The target is a phage-related protein from Bacillales.

Target sequence: MKNQLIPYQKRDGTCPVDEFIDSLNQKDSAKVLRAMLILEELGLRAGAPLVKHLQDGIFELRVKQSSNIQRIMLFHWFQGNLILLHGFTKKTQKTPSSELERAKRYRADFLIRYAKEQIQDYLVEITERRGTNHE

Starting nanobody, numbered sequentially along the chain: QVQLQESGGGLVQAGGSLRLSCAASGRTNQISAYGWYRQAPGKEREFVATIVAADHTYYADSVKGRFTISRDNAKNTVYLQMNSLKPEDTAVYYCAARKWSVPYSAGRDEENYDYWGQGTQVTVSS

Predicted starting complex, target first:
């Protein structure tokens, strides 16, 4: 099954994952992007150490680095469509409950706004807002 | 918001070499792939090479073994080393960049590239 990584977009048009990646230095952002490419190829079946189920269908993409611990929260929508909700730098071994709750809020917002039949409309919308509209 | 500027094009005899550079500026943290495309007069633009996640490279069959794509992350610069050049390599060469994007993972399809440079002319004389 082909996996597809899709960013969650807030109602104001911003993408929390994009903001997170922009906040990283180039070395760390490159490693996050590499982990995303591996996740896209393997999907959630990759399992540990790449991806871990946390709670209620919320998963954590884990970017391994000796001193840097980058994480991206996601869920599986349908047919291999993985919605990337937000990212954070992990300062302890345990994922903070606030980050899990943020992921659940973003998932709820996404699912209220979009039905599965709207996936193509969503893909067009996020492409136009993320890149081309800022010239 | 990424700007791309190519350099290093020019006139070279068949069998010679050139190195193209592509300097990227702006919000480059989200760039998952860089690519080179080329367009000869009267022809469609065609894929040449791509570098994905700074270390995975792919090449068109027509240039494989002769061209090498590489990236210097510290300088935000992508290179195309072109060896054993042939007259059929004559074209305008374009640098392209792709954000991590919804559904197109390989980084080779032209429609997946969000940013393009202005191009640099490479002319290979026989």
């Amino acid at each position: 099954m082909k996996n597809q990584l899709i960013p969650y977009q807030k109602r104001d048009g911003t993408c929390p994952v994009d903001e997170f990646i922009d906040s990283l230095n180039q070395k760390d952002s490159a490693k996050v992007l590499r982990a995303m490419l591996i996740l896209e190829e393997l999907g959630l079946r990759a399992g540990a150490p790449l991806v871990k189920h946390l709670q209620d269908g919320i998963f954590e993409l884990r970017v391994k680095q000796s001193s840097n611990i980058q994480r991206i929260m996601l869920f599986h929508w349908f047919q291999g469509n993985l919605i990337l909700l937000h990212g954070f730098t992990k300062k302890t071994q345990k994922t903070p409950s606030s980050e899990l709750e943020r992921a659940k809020r973003y998932r709820a917002d996404f699912l209220i706004r979009y039905a599965k039949e709207q996936i193509q409309d969503y893909l067009v919308e996020i492409t136009e807002r993320r890149g081309t509209n800022h010239e | 918001q990424v700007q791309l500027q190519e350099s290093g094009g020019g006139l070279v005899q068949a069998g010679g070499s050139l190195r193209l550079s592509c300097a990227a500026s702006g919000r480059t943290n989200q760039i998952s792939a860089y690519g080179w495309y080329r367009q000869a007069p009267g022809k469609e633009r065609e894929f040449v090479a791509t570098i994905v996640a700074a270390d995975h490279t792919y090449y068109a069959d027509s240039v494989k073994g002769r061209f090498t794509i590489s990236r210097d992350n510290a300088k935000n610069t992508v290179y195309l080393q072109m060896n054993s050049l042939k007259p059929e390599d004559t074209a305008v060469y374009y640098c392209a960049a792709r954000k991590w994007s919804v559904p197109y993972s390989a980084g080779r399809d032209e429609e997946n590239y969000d940013y393009w440079g202005q191009g640099t002319q490479v002319t290979v004389s026989s």

All structures and rankings here come from prediction, with nothing measured.

## Aspartate at 103

What does P103->D do in the nanobody's CDR3? The mutant ranks level with the start, which remains the current lead. Proline only grazes target Q4 and E40. Aspartate forms a salt bridge with target K2 but sits near the negative E40, so attraction and repulsion may cancel.

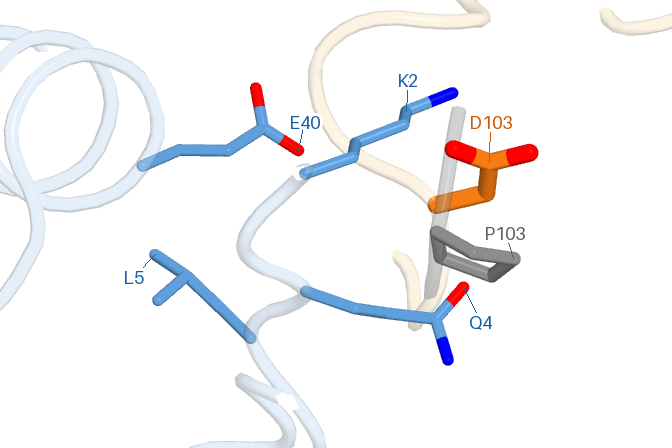
P103->D with target K2, Q4, L5 and E40, showing the old side chain in gray, the new in orange and target residues in blue. In every panel, a dashed line is a polar contact in that particular model; the text follows the consensus of the predictions, so the two can differ.

## Methionine at 104

How does Y104->M fare next door? It ranks far higher and becomes the current lead. Tyrosine hardly reaches target E40, whereas methionine nestles against the target's helical L33, M36, L37 and E40, and its backbone hydrogen-bonds to E40. Binder W100 loses some packing, but a flexible, nonpolar chain at 104 seems to fit this largely greasy surface much better than a rigid ring.

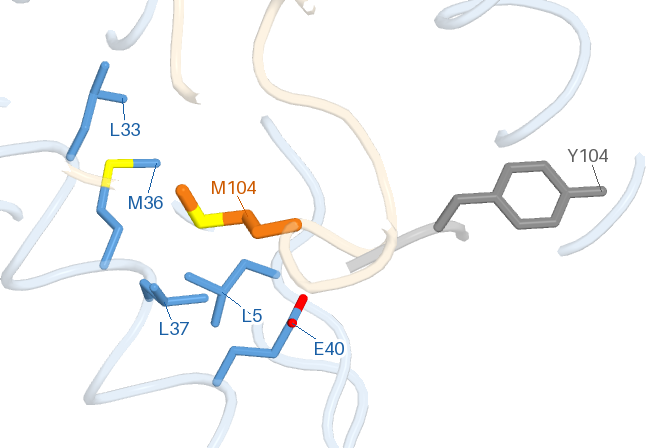
Y104->M near target L33, M36, L37 and E40, with the old binder laid onto the new pose.

## Positions 105 and 115

Does S105->N + Y115->W change the ranking? Hardly, and neither edit is kept. The binder gives up the hydrogen bonds from S105 to target E40 and the contact from Y115 to target H134. Gains elsewhere, including a salt bridge between binder K99 and target D18, may compensate.

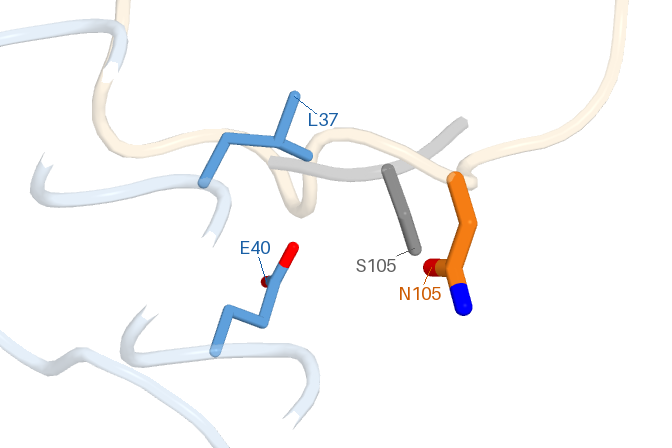
S105->N beside target L37 and E40.

## Tryptophan at 31

What happens with I31->W in CDR1? It is expected to hurt badly, so the current lead stands. Isoleucine just brushes target L33, and with tryptophan the binder has no reliable predicted placement. The large ring may simply lack room.

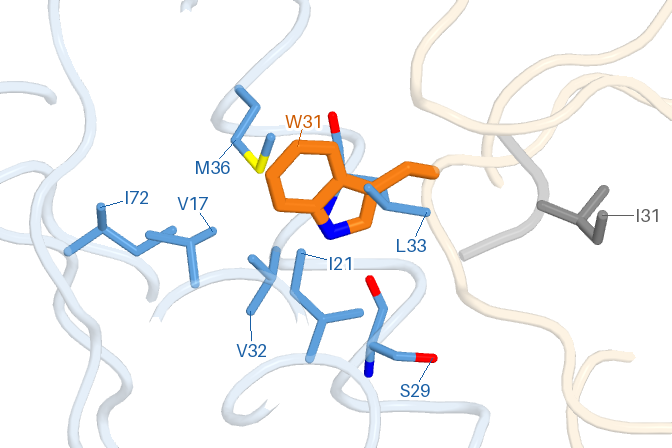
I31->W laid onto the earlier pose, near target V17, I21, L33 and M36.

## Positions 29 and 105

Where does N29->M + S105->Y land? It ranks far lower and is dropped. In the current lead, N29 hydrogen-bonds to the target backbone at I21, D22 and L24, and S105 to target E40. The mutant's pose is uncertain. Methionine's side chain cannot reproduce the asparagine's bonds, though this pair alone cannot show which edit is responsible.

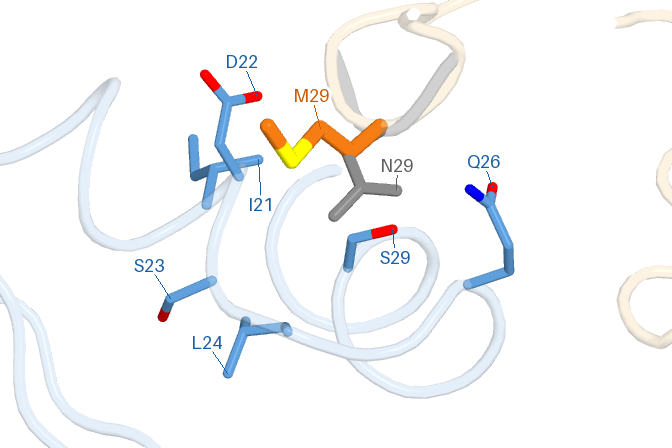
N29->M laid onto the earlier pose, near target I21, D22, L24 and S29.

## Glutamate at 53

Is A53->E in CDR2 expected to help or hurt? It is expected to hurt, and alanine stays. Alanine rests against target R34 and L37, while glutamate touches L33 and R34 and forms a salt bridge with the latter. Stripping water from a charge beside nonpolar L33 may cost more than that bridge returns. Binder Q30 also loses its hydrogen bond to target R130.

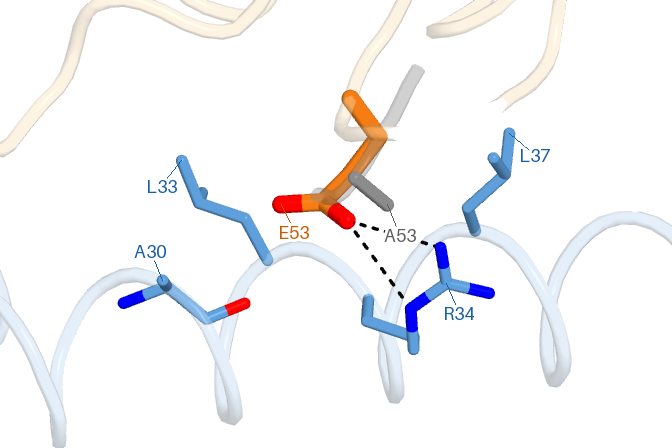
A53->E with target A30, L33, R34 and L37.

## Positions 30 and 54

What comes of Q30->R + A54->N? The mutant ranks higher, and both edits enter the current lead. Glutamine hydrogen-bonds to target D22 and R130, whereas arginine makes salt bridges with the acidic D18 and D22, despite lying near the positive R130. Binder N54 reaches target L37, where alanine had no lasting contact. Either edit, or both, could account for the gain.

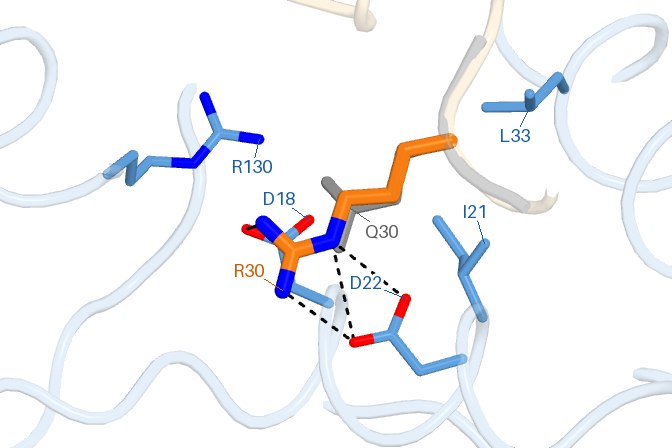
Q30->R among target D18, I21, D22 and R130.

## Asparagine at 102

How does V102->N compare? It ranks far worse, so valine is retained. Valine sits against target Q4, I6 and L123, while asparagine finds no stable partner and the binder shifts its pose. The side chains are similar in size, which suggests that polarity is the problem on this mostly hydrophobic patch.

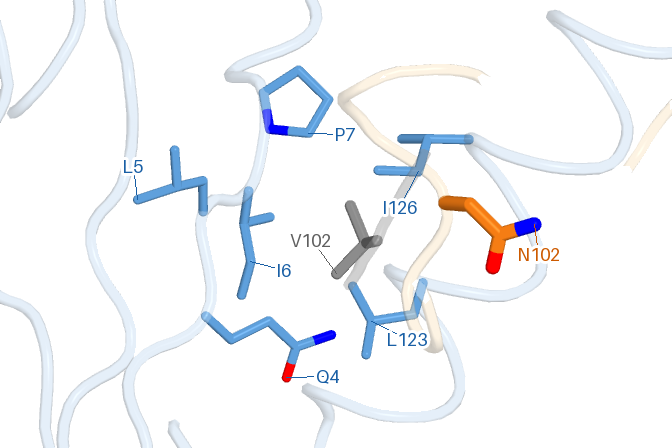
V102->N near target Q4, I6, P7, L123 and I126.

## Positions 53 and 100

What about A53->Y + W100->I? The pair is computed to be strongly unfavorable and is discarded. In the current lead, A53 touches target L33, while W100 lies against target P7, L33, M36 and R130 and hydrogen-bonds to D18. The mutant cannot be placed with confidence. Crowding at 53, the missing ring at 100, or both may be to blame.

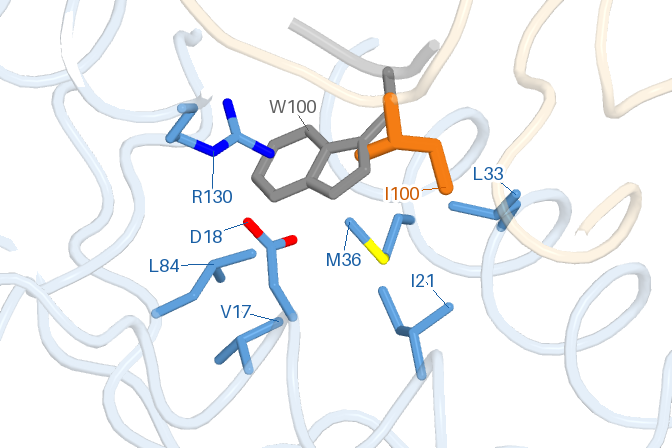
W100->I laid onto the earlier pose, near target D18, L33, M36 and R130.

## Positions 32 and 100

How do the aromatic edits S32->W + W100->F rank? They rank far lower, leaving the current lead unchanged. Binder S32 only skims target L33 and L37, so tryptophan might crowd that helix, and phenylalanine lacks the ring NH that W100 can offer target D18. With paired edits and no trustworthy pose, both explanations are tentative.

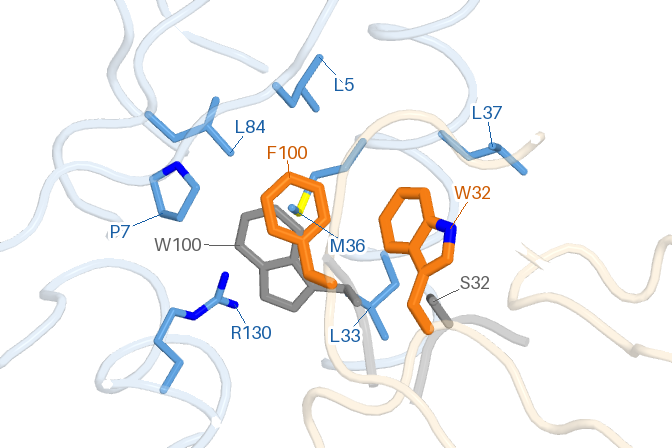
S32->W + W100->F with target P7, L33, M36, L37 and R130.

## Aspartate at 100

And W100->D by itself? This mutant ranks far worse, and tryptophan stays. No dependable complex emerges, but here the loss belongs to a single edit. Aspartate probably cannot cover the hydrophobic surface of target P7, L33 and M36, and it would bring a negative charge near target D18.

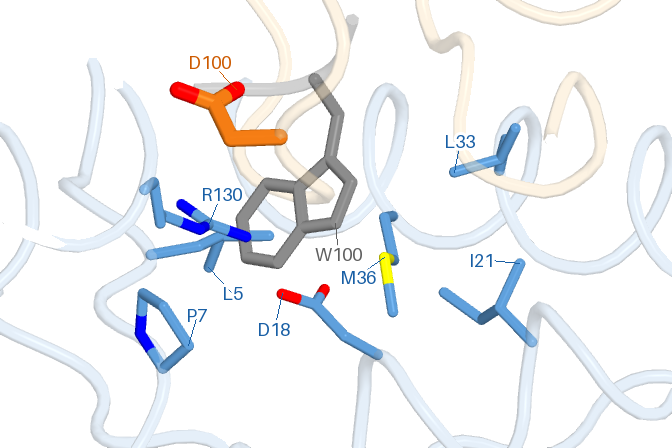
W100->D among target P7, D18, L33, M36 and R130.

## Positions 102 and 104

What is the effect of the nonpolar swaps V102->F + M104->L? They are computed to be unfavorable and are not carried forward. Phenylalanine keeps valine's partners and adds target L5, P7 and I126. Leucine holds target M36 and L37 and the backbone hydrogen bond to E40, but no longer packs against E40. The contacts do not clearly explain the drop, and touching more residues evidently guarantees nothing.

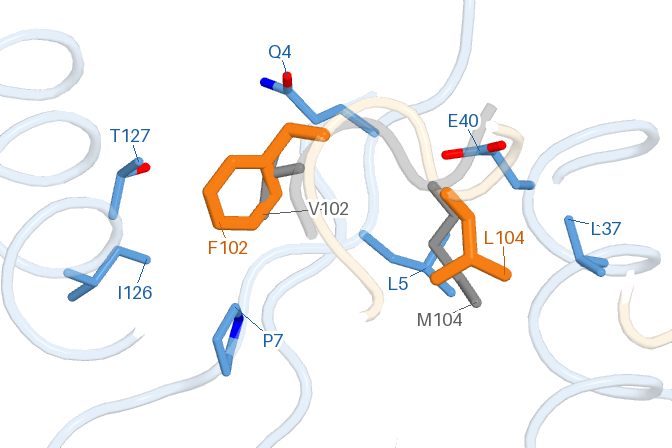
V102->F + M104->L near target Q4, L5, P7, L37, E40 and I126.

## Asparagine at 26

Does G26->N matter? It ranks lower, so glycine remains. Glycine makes only glancing contact with target Q26, and asparagine makes none that lasts. Nearby, hydrogen bonds vanish between binder T28 and target Q26, and between binder N29 and the backbone of target I21. Glycine may allow a loop shape that positions those neighbors.

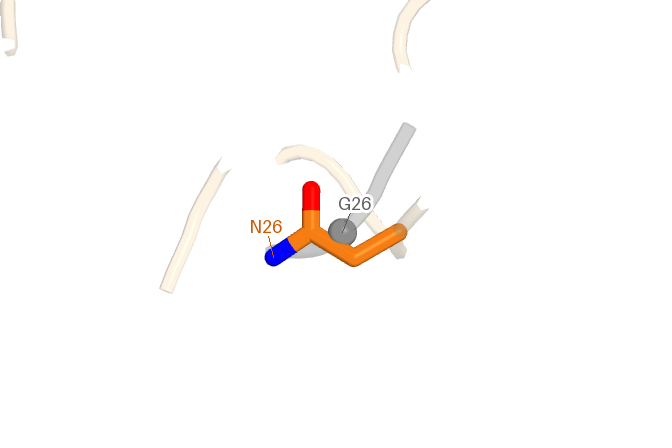
G26->N, with no target residue close enough to draw.

## Valine at 53

Which way does A53->V go? It ranks better and takes over as the current lead. Alanine touches only target L33, while valine spans A30, L33 and R34. Modest nonpolar bulk appears to suit this helix, even though binder D55 loses its salt bridge to target R34.

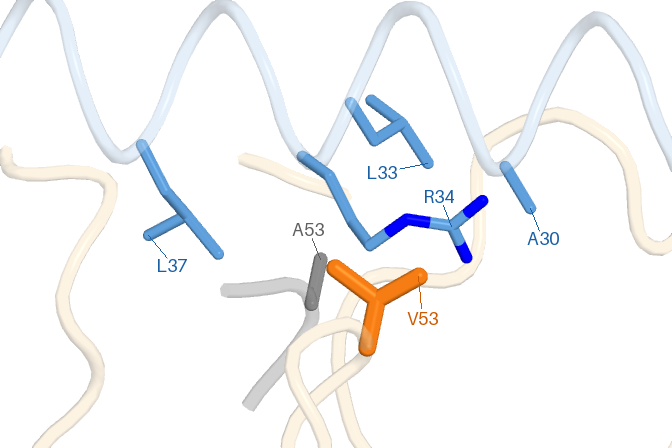
A53->V with target A30, L33, R34 and L37.

## Tyrosine at 105

What does S105->Y do alone? It ranks about the same, and serine is kept. Tyrosine trades serine's hydrogen bonds to target E40 for a faint touch, so those bonds look dispensable. That points to N29->M as the likelier cause of the earlier pair's large drop, although the surrounding design has since changed.

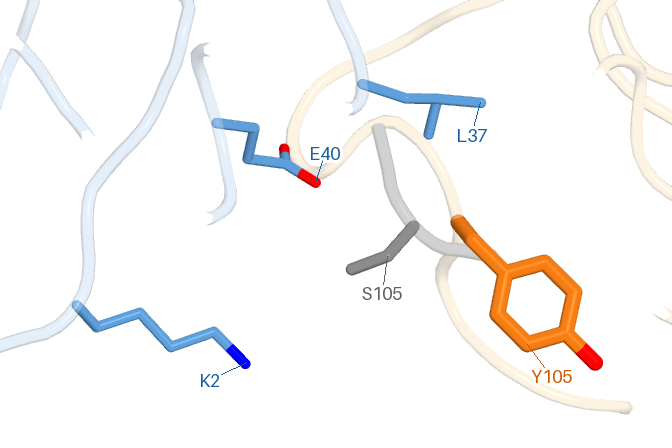
S105->Y beside target K2, L37 and E40.

## What this target wants

The best design carries Q30->R + A53->V + A54->N + Y104->M. It ranks far higher than the start, with a confidently predicted interface.

Final sequence: QVQLQESGGGLVQAGGSLRLSCAASGRTNRISAYGWYRQAPGKEREFVATIVVNDHTYYADSVKGRFTISRDNAKNTVYLQMNSLKPEDTAVYYCAARKWSVPMSAGRDEENYDYWGQGTQVTVSS

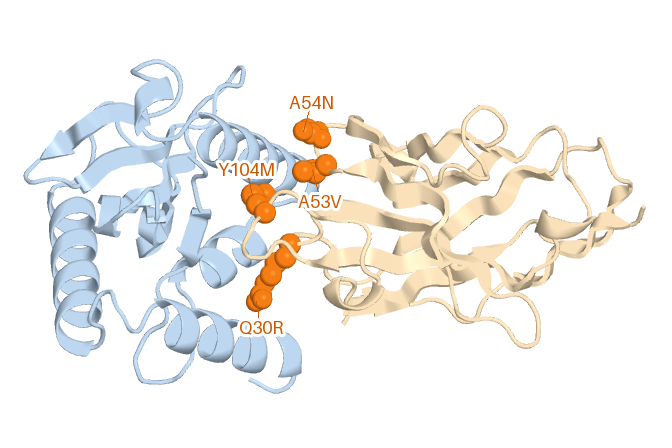
The final complex, with the target pale blue, the binder pale orange and side chains that differ from the start as orange spheres.

The predictions favor a hydrophobic core in CDR3: tryptophan at 100 against target P7, L33 and M36, valine at 102 against target I6 and L123, and methionine at 104 along target L33, M36 and L37. In CDR2, they prefer a compact nonpolar residue at 53. In CDR1, they favor glycine at 26 and, probably, asparagine at 29 to hydrogen-bond with the target backbone. Arginine at 30, facing target D18 and D22, is favored jointly with asparagine at 54.

They disfavor aspartate at 100, a polar replacement at 102, a large ring at 31 and a negative charge at 53. Binder positions 103, 105 and 115 tolerate the edits tried. A new salt bridge is not enough by itself here, and the clearest predicted gains come from fitting nonpolar side chains to the target helix around L33.